# Designing a nanobody against a glycosyltransferase 2-like protein

The target is a glycosyltransferase 2-like domain-containing protein.

Target sequence: MKDMPDVIVLRPNHRSSVAYAWNCCLREAWDRGADSALIVNNDIVFQPRAYENLLEVCREHPEYGIVSMAELPDDIPKFHGTTIVPGARFSAFLERRFIWDRVGGFDTRFRPAYWEDADFLRRSRDAGIPVGLTIRAACVHAHFGSTPGVIGRVRRDLYYRRNRRRYASKWGDDRR

Starting nanobody, numbered sequentially along the chain: EVQLVESGGGLVQAGGSLRLSCVASGIDVEYSIMAWYRQPPGNERDWVATISGDEIYYADSVKGRFTVSRDNAKNTLYLQMNSLEPEDTATYYCWDLQNDIWGQGTLVTVSS

Computed backbone of the complex, before any changes:
Amino acid sequence: MKDMPDVIVLRPNHRSSVAYAWNCCLREAWDRGADSALIVNNDIVFQPRAYENLLEVCREHPEYGIVSMAELPDDIPKFHGTTIVPGARFSAFLERRFIWDRVGGFDTRFRPAYWEDADFLRRSRDAGIPVGLTIRAACVHAHFGSTPGVIGRVRRDLYYRRNRRRYASKWGDDRR
Amino acid sequence: EVQLVESGGGLVQAGGSLRLSCVASGIDVEYSIMAWYRQPPGNERDWVATISGDEIYYADSVKGRFTVSRDNAKNTLYLQMNSLEPEDTATYYCWDLQNDIWGQGTLVTVSS
């Protein structure tokens, strides 16, 4: 698996959706001939050795379609005796071209955010492609002094509930 | 190179207390993600607690009885264990999550 050595910074329009923005970045990487791409959301700061450790984990797990960095502090409790667990955190993640070729990109009907991750992870699981989250590579949100207010939290909750219904409709009355 | 050395284990009666130490070299515990794990005899390692910056997380089985702290000047992580029970009997390890380095462990035996 060839890693992309150069850093490419894309700033997609988040007003459309997070899924659309990620797909734009991934497609650009594939169009440039990359076999894998590291996608980093705005305002993410890497902990020491995060990039080099992520690449080590990827080499140890060539079967993983995605390896993502743990986001501190929220992801710390997920690690119980191992440095990698099933699942993903889409703050900073390395996606391999082969999972895109098998399951496609993120479903942009989950807008503006939420449940696009659960949908992708379900498609990955159905395809038999493992994904992993590692604490060996960790990141934090940089503090820009903005925390969502009560109205912002209510608005995000409404998006969450609406997209949960969209997920249920897409998959029917299915099981996980 | 990173090394972690645990100490402070021993035999204690139920209801008693012990403080374990994990002395680190090759890293700064202040800026590290560190954890305590324990391995009961004949069982897998179980998570006890994790510390990162100002955040500390505990397993439900030890919450309220165990306290993690650190001394940055001594580059040492501590586990204060109070109200010990026989099921706390285990070899206790400290773990540097980012480097995936474990100490050699210190045995705690809690007698009835």
């Amino acid at each position: 698996m060839k890693d992309m050595p150069d850093v490419i910074v894309l700033r997609p329009n988040h007003r459309s959706s997070v899924a659309y923005a990620w797909n734009c970045c991934l497609r650009e990487a594939w169009d440039r001939g990359a076999d894998s791409a590291l996608i980093v959301n705005n305002d993410i700061v890497f902990q020491p050795r995060a990039y080099e450790n992520l690449l080590e984990v990827c080499r140890e797990h060539p079967e993983y379609g995605i390896v993502s960095m743990a986001e501190l502090p929220d992801d710390i409790p997920k690690f119980h005796g191992t440095t990698i667990v099933p699942g993903a955190r889409f703050s900073a993640f390395l996606e391999r071209r082969f999972i895109w070729d098998r399951v496609g990109g993120f479903d942009t009907r989950f807008r503006p955010a939420y449940w696009e991750d659960a949908d992708f992870l379900r498609r990955s699981r159905d395809a038999g492609i493992p994904v992993g989250l590692t604490i060996r590579a960790a990141c934090v949100h940089a503090h820009f002094g903005s925390t969502p207010g009560v109205i912002g939290r209510v608005r995000r909750d409404l998006y969450y509930r609406r997209n949960r219904r969209r997920y249920a409709s897409k998959w029917g009355d299915d099981r996980r | 190179e990173v090394q972690l050395v645990e100490s402070g284990g021993g035999l204690v009666q139920a209801g008693g207390s012990l403080r374990l130490s994990c002395v680190a070299s090759g890293i700064d515990v202040e800026y590290s993600i560190m954890a305590w794990y324990r391995q009961p005899p004949g069982n897998e390692r179980d998570w006890v607690a994790t510390i990162s910056g100002d955040e500390i997380y505990y397993a439900d089985s030890v919450k309220g009885r165990f306290t993690v702290s650190r001394d940055n000047a001594k580059n040492t992580l501590y586990l204060q264990m109070n109200s010990l029970e026989p099921e706390d009997t285990a070899t206790y390890y400290c773990w540097d999550l980012q480097n995936d380095i474990w100490g050699q462990g210190t045995l705690v035996t809690v007698s009835s």

All structures and outcomes here are computed, not measured, with each effect judged by comparing predicted interfaces.

## Step 1: Y57->W

With Y57->W in CDR2, the nanobody is predicted to bind more tightly. The tyrosine rested against the target's I76, whereas the tryptophan lies across L72, P73 and V140, a nonpolar patch that plausibly suits a broad ring. The backbone of binder R45 also gains a hydrogen bond to target H80. This design becomes the parent, the best so far and the base for further mutations.

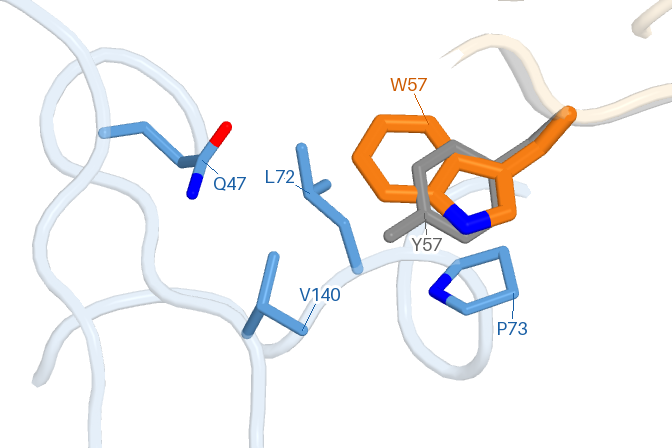
Y57->W near target Q47, L72, P73 and V140, with the old binder laid onto the new pose, the old side chain gray, the new one orange and target residues blue. Only one of the repeated predictions is pictured each time, with dashes for its possible hydrogen bonds; the text counts only contacts that most of the models share.

## Step 2: G53->R

G53->R, also in CDR2, gives weaker predicted binding. Neither residue keeps a steady contact with the target, but neighboring binder S52 loses its hydrogen bond to target Q47. Replacing the flexible glycine may disturb the loop's shape. G53 stays.

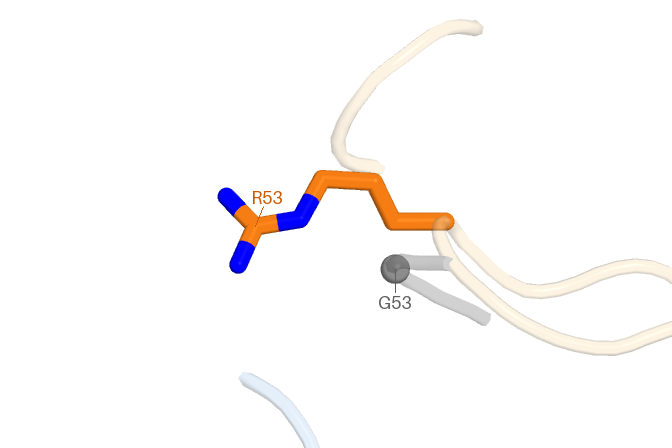
G53->R, with no target residue close enough to draw.

## Step 3: W57->I

The W57->I variant is predicted to bind more weakly. Isoleucine leaves the target's L72, P73 and V140 for I76 and P77. Binder W47 picks up target P77, but R45 loses its backbone hydrogen bond to H80. A short, branched side chain seems a poor substitute for the ring, and the parent keeps W57.

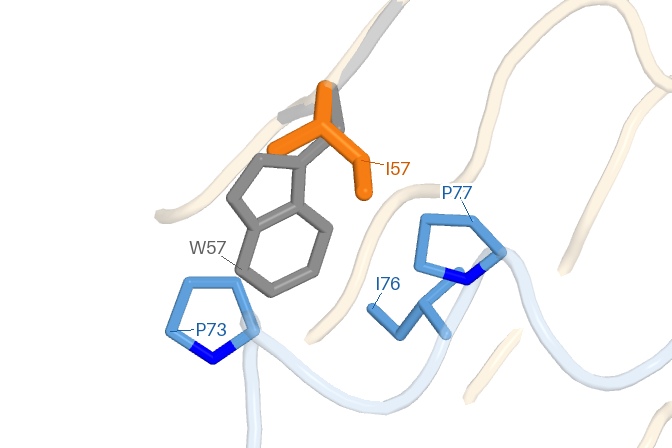
W57->I near target P73, I76 and P77, with the old binder laid onto the new pose.

## Step 4: I33->V, S52->D and D100->T

Together, I33->V in CDR1, S52->D in CDR2 and D100->T in CDR3 make predicted binding far weaker. In the parent, I33 touches target Q47, S52 hydrogen-bonds to it, and D100 sits against target T83. The variant cannot be placed reliably on the target, so its contacts are unknown and no single mutation can be blamed. All three are dropped.

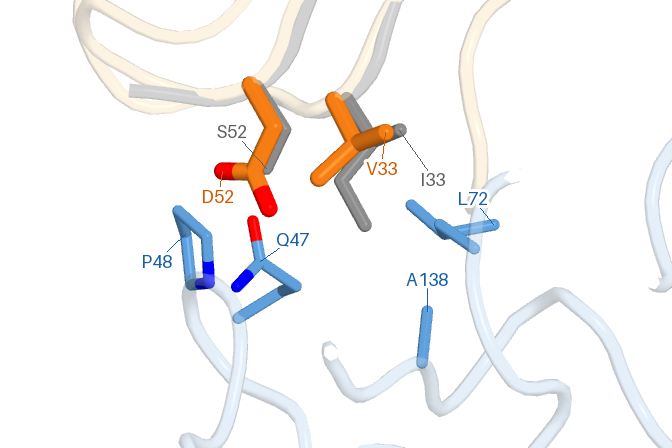
S52->D and I33->V near target Q47, P48, L72 and A138, with the variant laid onto the parent's pose.

## Step 5: Q98->A

Q98->A in CDR3 leaves predicted binding about the same. Glutamine hydrogen-bonded to the backbone of target P48, while alanine only grazes N53 and R136, and binder W95 gains contact with target I135. The glutamine's bond appears dispensable, though the parent is unchanged.

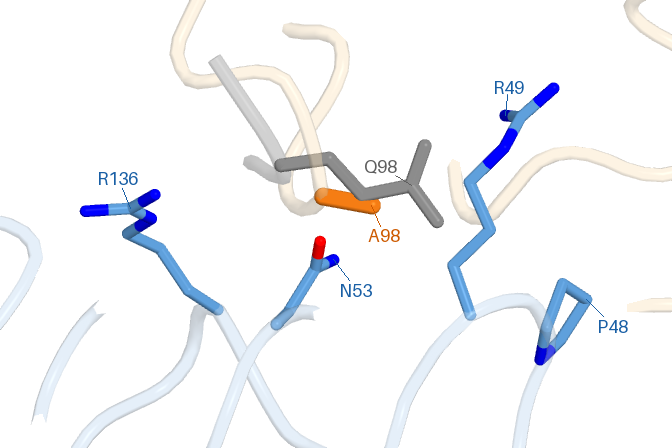
Q98->A beside target P48, R49, N53 and R136.

## Step 6: L97->E

With L97->E in CDR3, the design is predicted to bind far more weakly. Leucine sat against the target's I135, and the glutamate variant has no trustworthy bound arrangement. A likely reason is the cost of stripping water from a charged group to press it against a hydrocarbon side chain. The mutation is discarded.

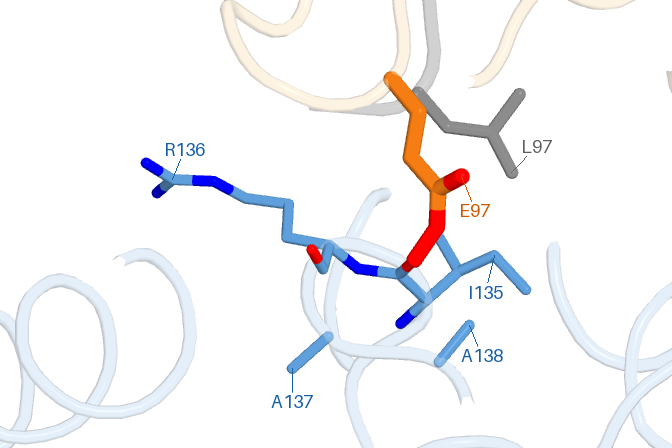
L97->E beside target I135, R136, A137 and A138.

## Step 7: L97->F

The L97->F variant is predicted to bind more tightly and becomes the parent. Phenylalanine keeps the contact with target I135 and reaches I76 too, suggesting that this nonpolar spot has room for a ring. Elsewhere, binder E44, W47 and W95 gain contacts with target H80, P77 and T82, respectively.

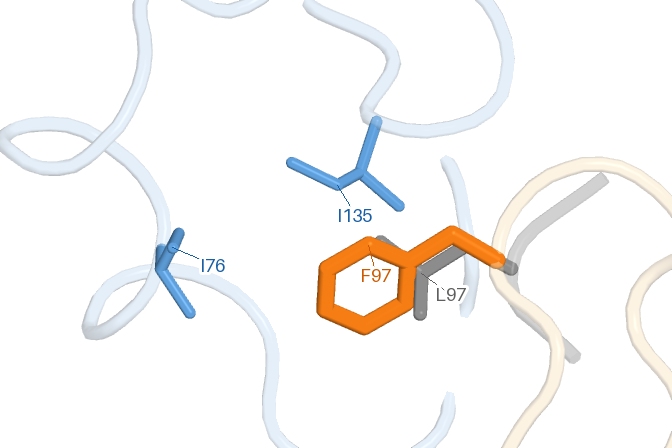
L97->F beside target I76 and I135.

## Step 8: F97->G

F97->G weakens predicted binding. With no side chain, the position loses target I76 and only brushes T83, I135 and R136. Binder Q98 gains a hydrogen bond to the backbone of target R136, but I33 loses Q47, and both E44 and R45 let go of H80. Nonpolar bulk at 97 may help seat the wider interface, and F97 stays.

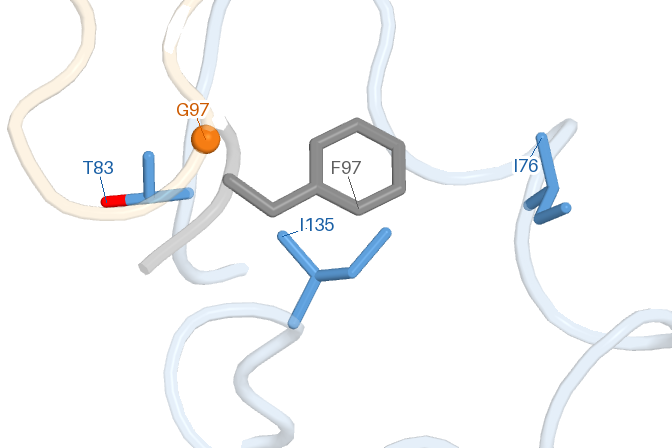
F97->G beside target I76, T83 and I135.

## Step 9: W57->F

Predicted binding is essentially unchanged by W57->F. The smaller ring still covers the target's L72 and P73 but no longer reaches V140, so that contact seems to matter little here. The parent retains tryptophan.

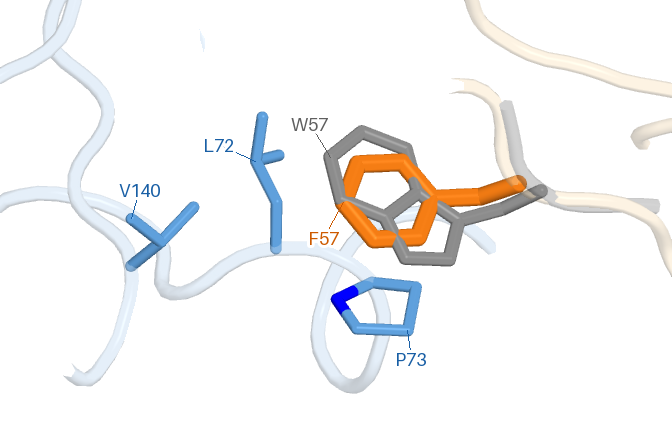
W57->F beside target L72, P73 and V140.

## Step 10: W57->I

Tried again, now alongside F97, W57->I is predicted to bind far more weakly and is dropped. Isoleucine touches target P73 and I76 but gives up L72 and V140. Since phenylalanine also misses V140 without penalty, the likelier problem is the loss of a flat ring across L72 and P73.

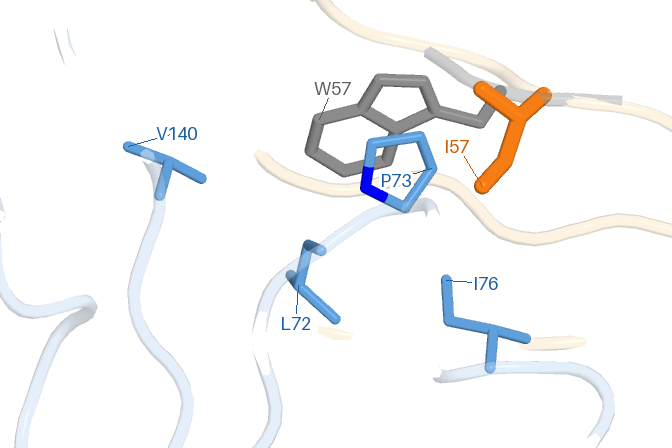
W57->I beside target L72, P73, I76 and V140.

## Step 11: W57->Y

Restoring the original residue with W57->Y makes no real difference to predicted binding. Tyrosine now lies on target L72 and P73, without V140, and binder I33 loses its contact with target Q47. In the starting design this tyrosine sat on I76, so tryptophan's advantage in step 1 seems to depend on the surrounding sequence. W57 remains.

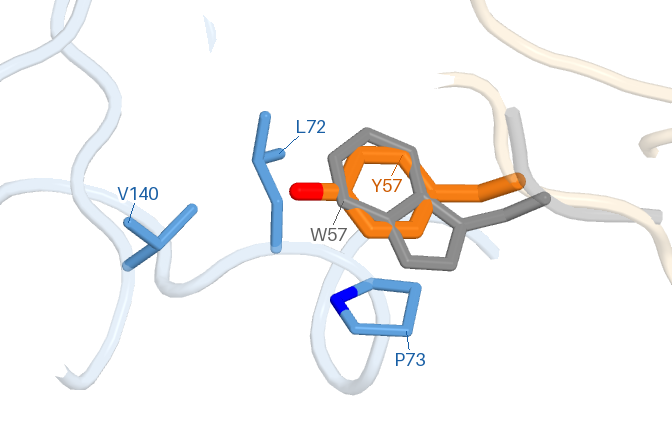
W57->Y beside target L72, P73 and V140.

## Step 12: Q98->T

Q98->T yields a design predicted to bind more tightly, which becomes the parent. Glutamine hydrogen-bonded to the backbone of target P48 and, through its own backbone, to R136. Threonine instead nestles against R49, and its backbone bonds to N53. A compact, branched side chain may fit this site better while offering more surface than alanine.

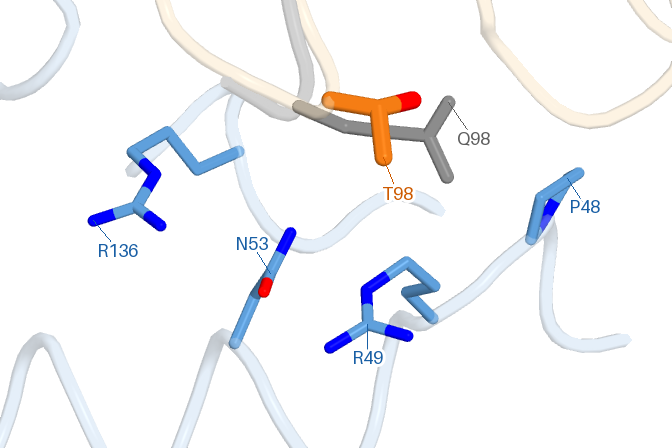
Q98->T beside target P48, R49, N53 and R136.

## Step 13: Y31->N, I33->L and F97->I

Combining Y31->N and I33->L in CDR1 with F97->I in CDR3 tightens predicted binding, and all three pass into the new parent. Position 31 only skims target P48 before and after. L33 keeps L72 but loses Q47, and I97 keeps I135 but loses I76.

Binder E44 gains a hydrogen bond to target H80 and T98 gains contact with P48, while W95 comes away from F79, G81 and T82. This mix of gains and losses does not clearly explain the result, and no one mutation can take the credit.

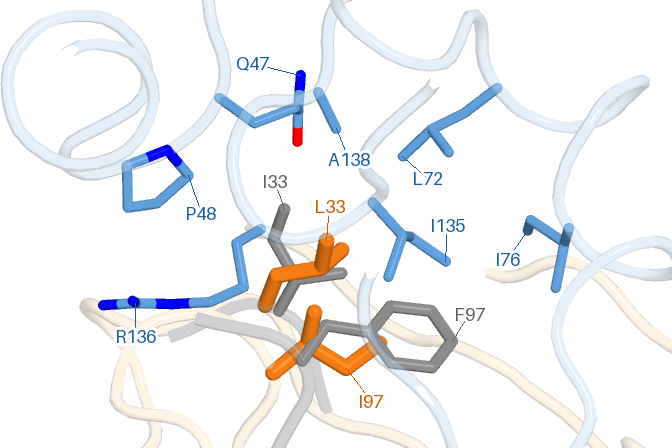
I33->L and F97->I near target Q47, L72, I76 and I135.

## Step 14: W95->T, I97->L and T98->M

The CDR3 mutations W95->T, I97->L and T98->M together are predicted to bind far more weakly, and none is kept. W95 lay against target T83, whereas threonine finds no lasting partner. L97 still meets I135. M98 keeps P48 and the backbone bond to N53, trades R49 for R136, and adds a backbone bond to R136. Binder E44 loses its hydrogen bond to target H80. Both the missing ring at 95 and the longer side chain at 98 are suspects, but this step cannot separate them.

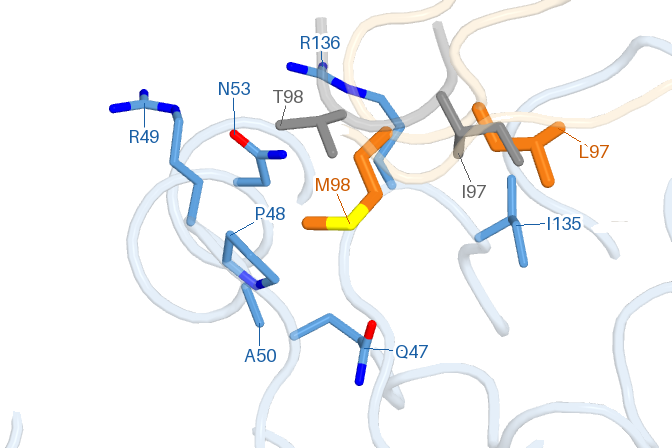
T98->M and I97->L near target P48, R49, N53, I135 and R136.

## Step 15: T50->N

After T50->N in CDR2, the nanobody is predicted to bind about as tightly as before. Both side chains rest against the target's I76, which suggests that either small, uncharged residue will do. The parent keeps T50.

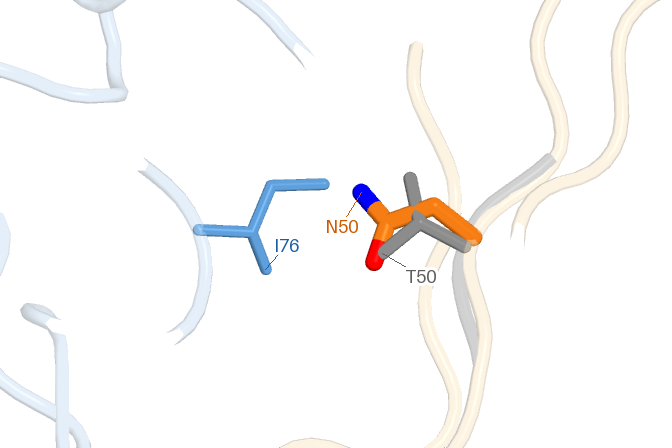
T50->N beside target I76.

## Step 16: N31->S

N31->S has no appreciable effect on predicted binding. Serine, like asparagine, makes only glancing contact with target P48, as fits a position on the rim of the interface. N31 stays.

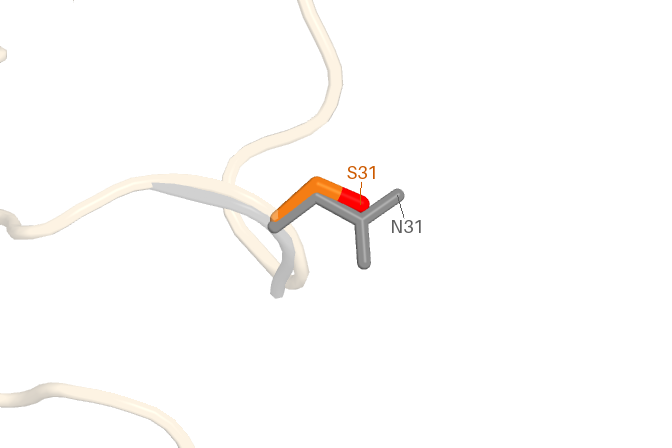
N31->S, with no target residue close enough to draw.

## Step 17: T98->W

With T98->W, predicted binding is far weaker, and the mutation is dropped. Tryptophan keeps target P48 and R49 and adds R136, while its backbone hydrogen bond moves from N53 to R136. Binder W95 gains target T82, but E44 loses its hydrogen bond to H80 and W57 loses V140. The bulky ring may gain local contact at the price of shifting the rest of the nanobody.

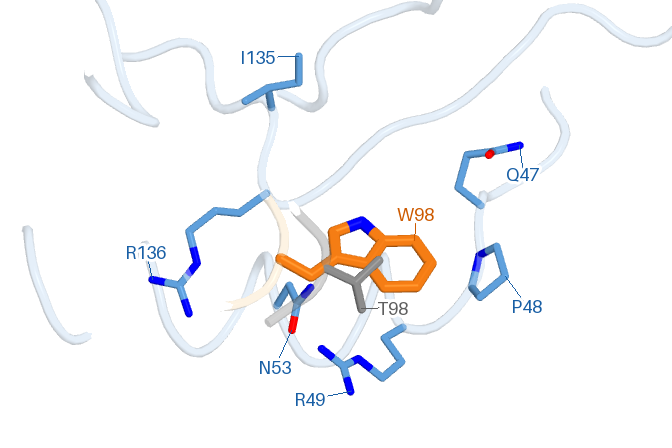
T98->W beside target P48, R49, N53 and R136.

## The resulting design

The best design comes from step 13 and carries Y31->N, I33->L, Y57->W, L97->I and Q98->T. It is predicted to bind far more tightly than the starting nanobody, with a confidently modelled interface.

Its sequence: EVQLVESGGGLVQAGGSLRLSCVASGIDVENSLMAWYRQPPGNERDWVATISGDEIWYADSVKGRFTVSRDNAKNTLYLQMNSLEPEDTATYYCWDITNDIWGQGTLVTVSS

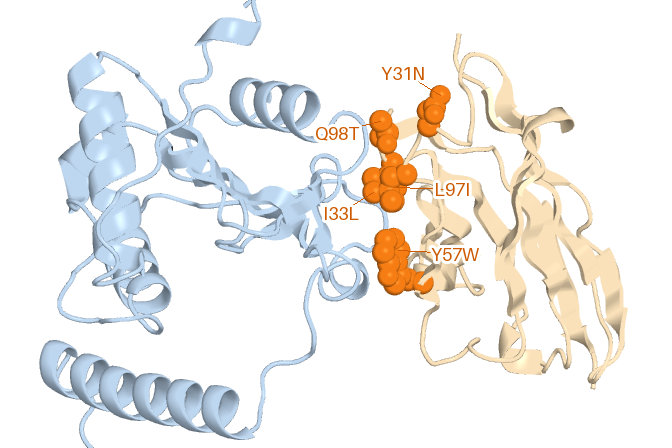
The whole final complex, with the target pale blue, the binder pale orange and the side chains that differ from the start as orange spheres.

## What this target wants from a binder

The predictions favor an aromatic ring at binder position 57, lying over the target's L72 and P73. Tryptophan also reaches V140, though phenylalanine and tyrosine do about as well alongside F97. At 97 they favor a substantial nonpolar side chain against target I135: phenylalanine improves on leucine, and isoleucine serves in the best design. At 98 they favor compact threonine, sitting by target P48 and R49 with its backbone bonded to N53.

Framework residues carry much of the remaining modelled interface, although none is mutated here. Binder Y37 hydrogen-bonds to the backbone of target F79, E44 and the R45 backbone bond to H80, W47 covers I76 and P77, and W102 meets G81. In the loops, binder L33 touches target L72, S52 bonds to Q47, and W95 and D100 lie against T83. Those loop residues change only in groups, so their individual worth is unknown. Positions 31 and 50 tolerate the small polar swaps tried.

The predictions disfavor isoleucine at 57, glutamate or glycine at 97, tryptophan at 98, and arginine in place of G53.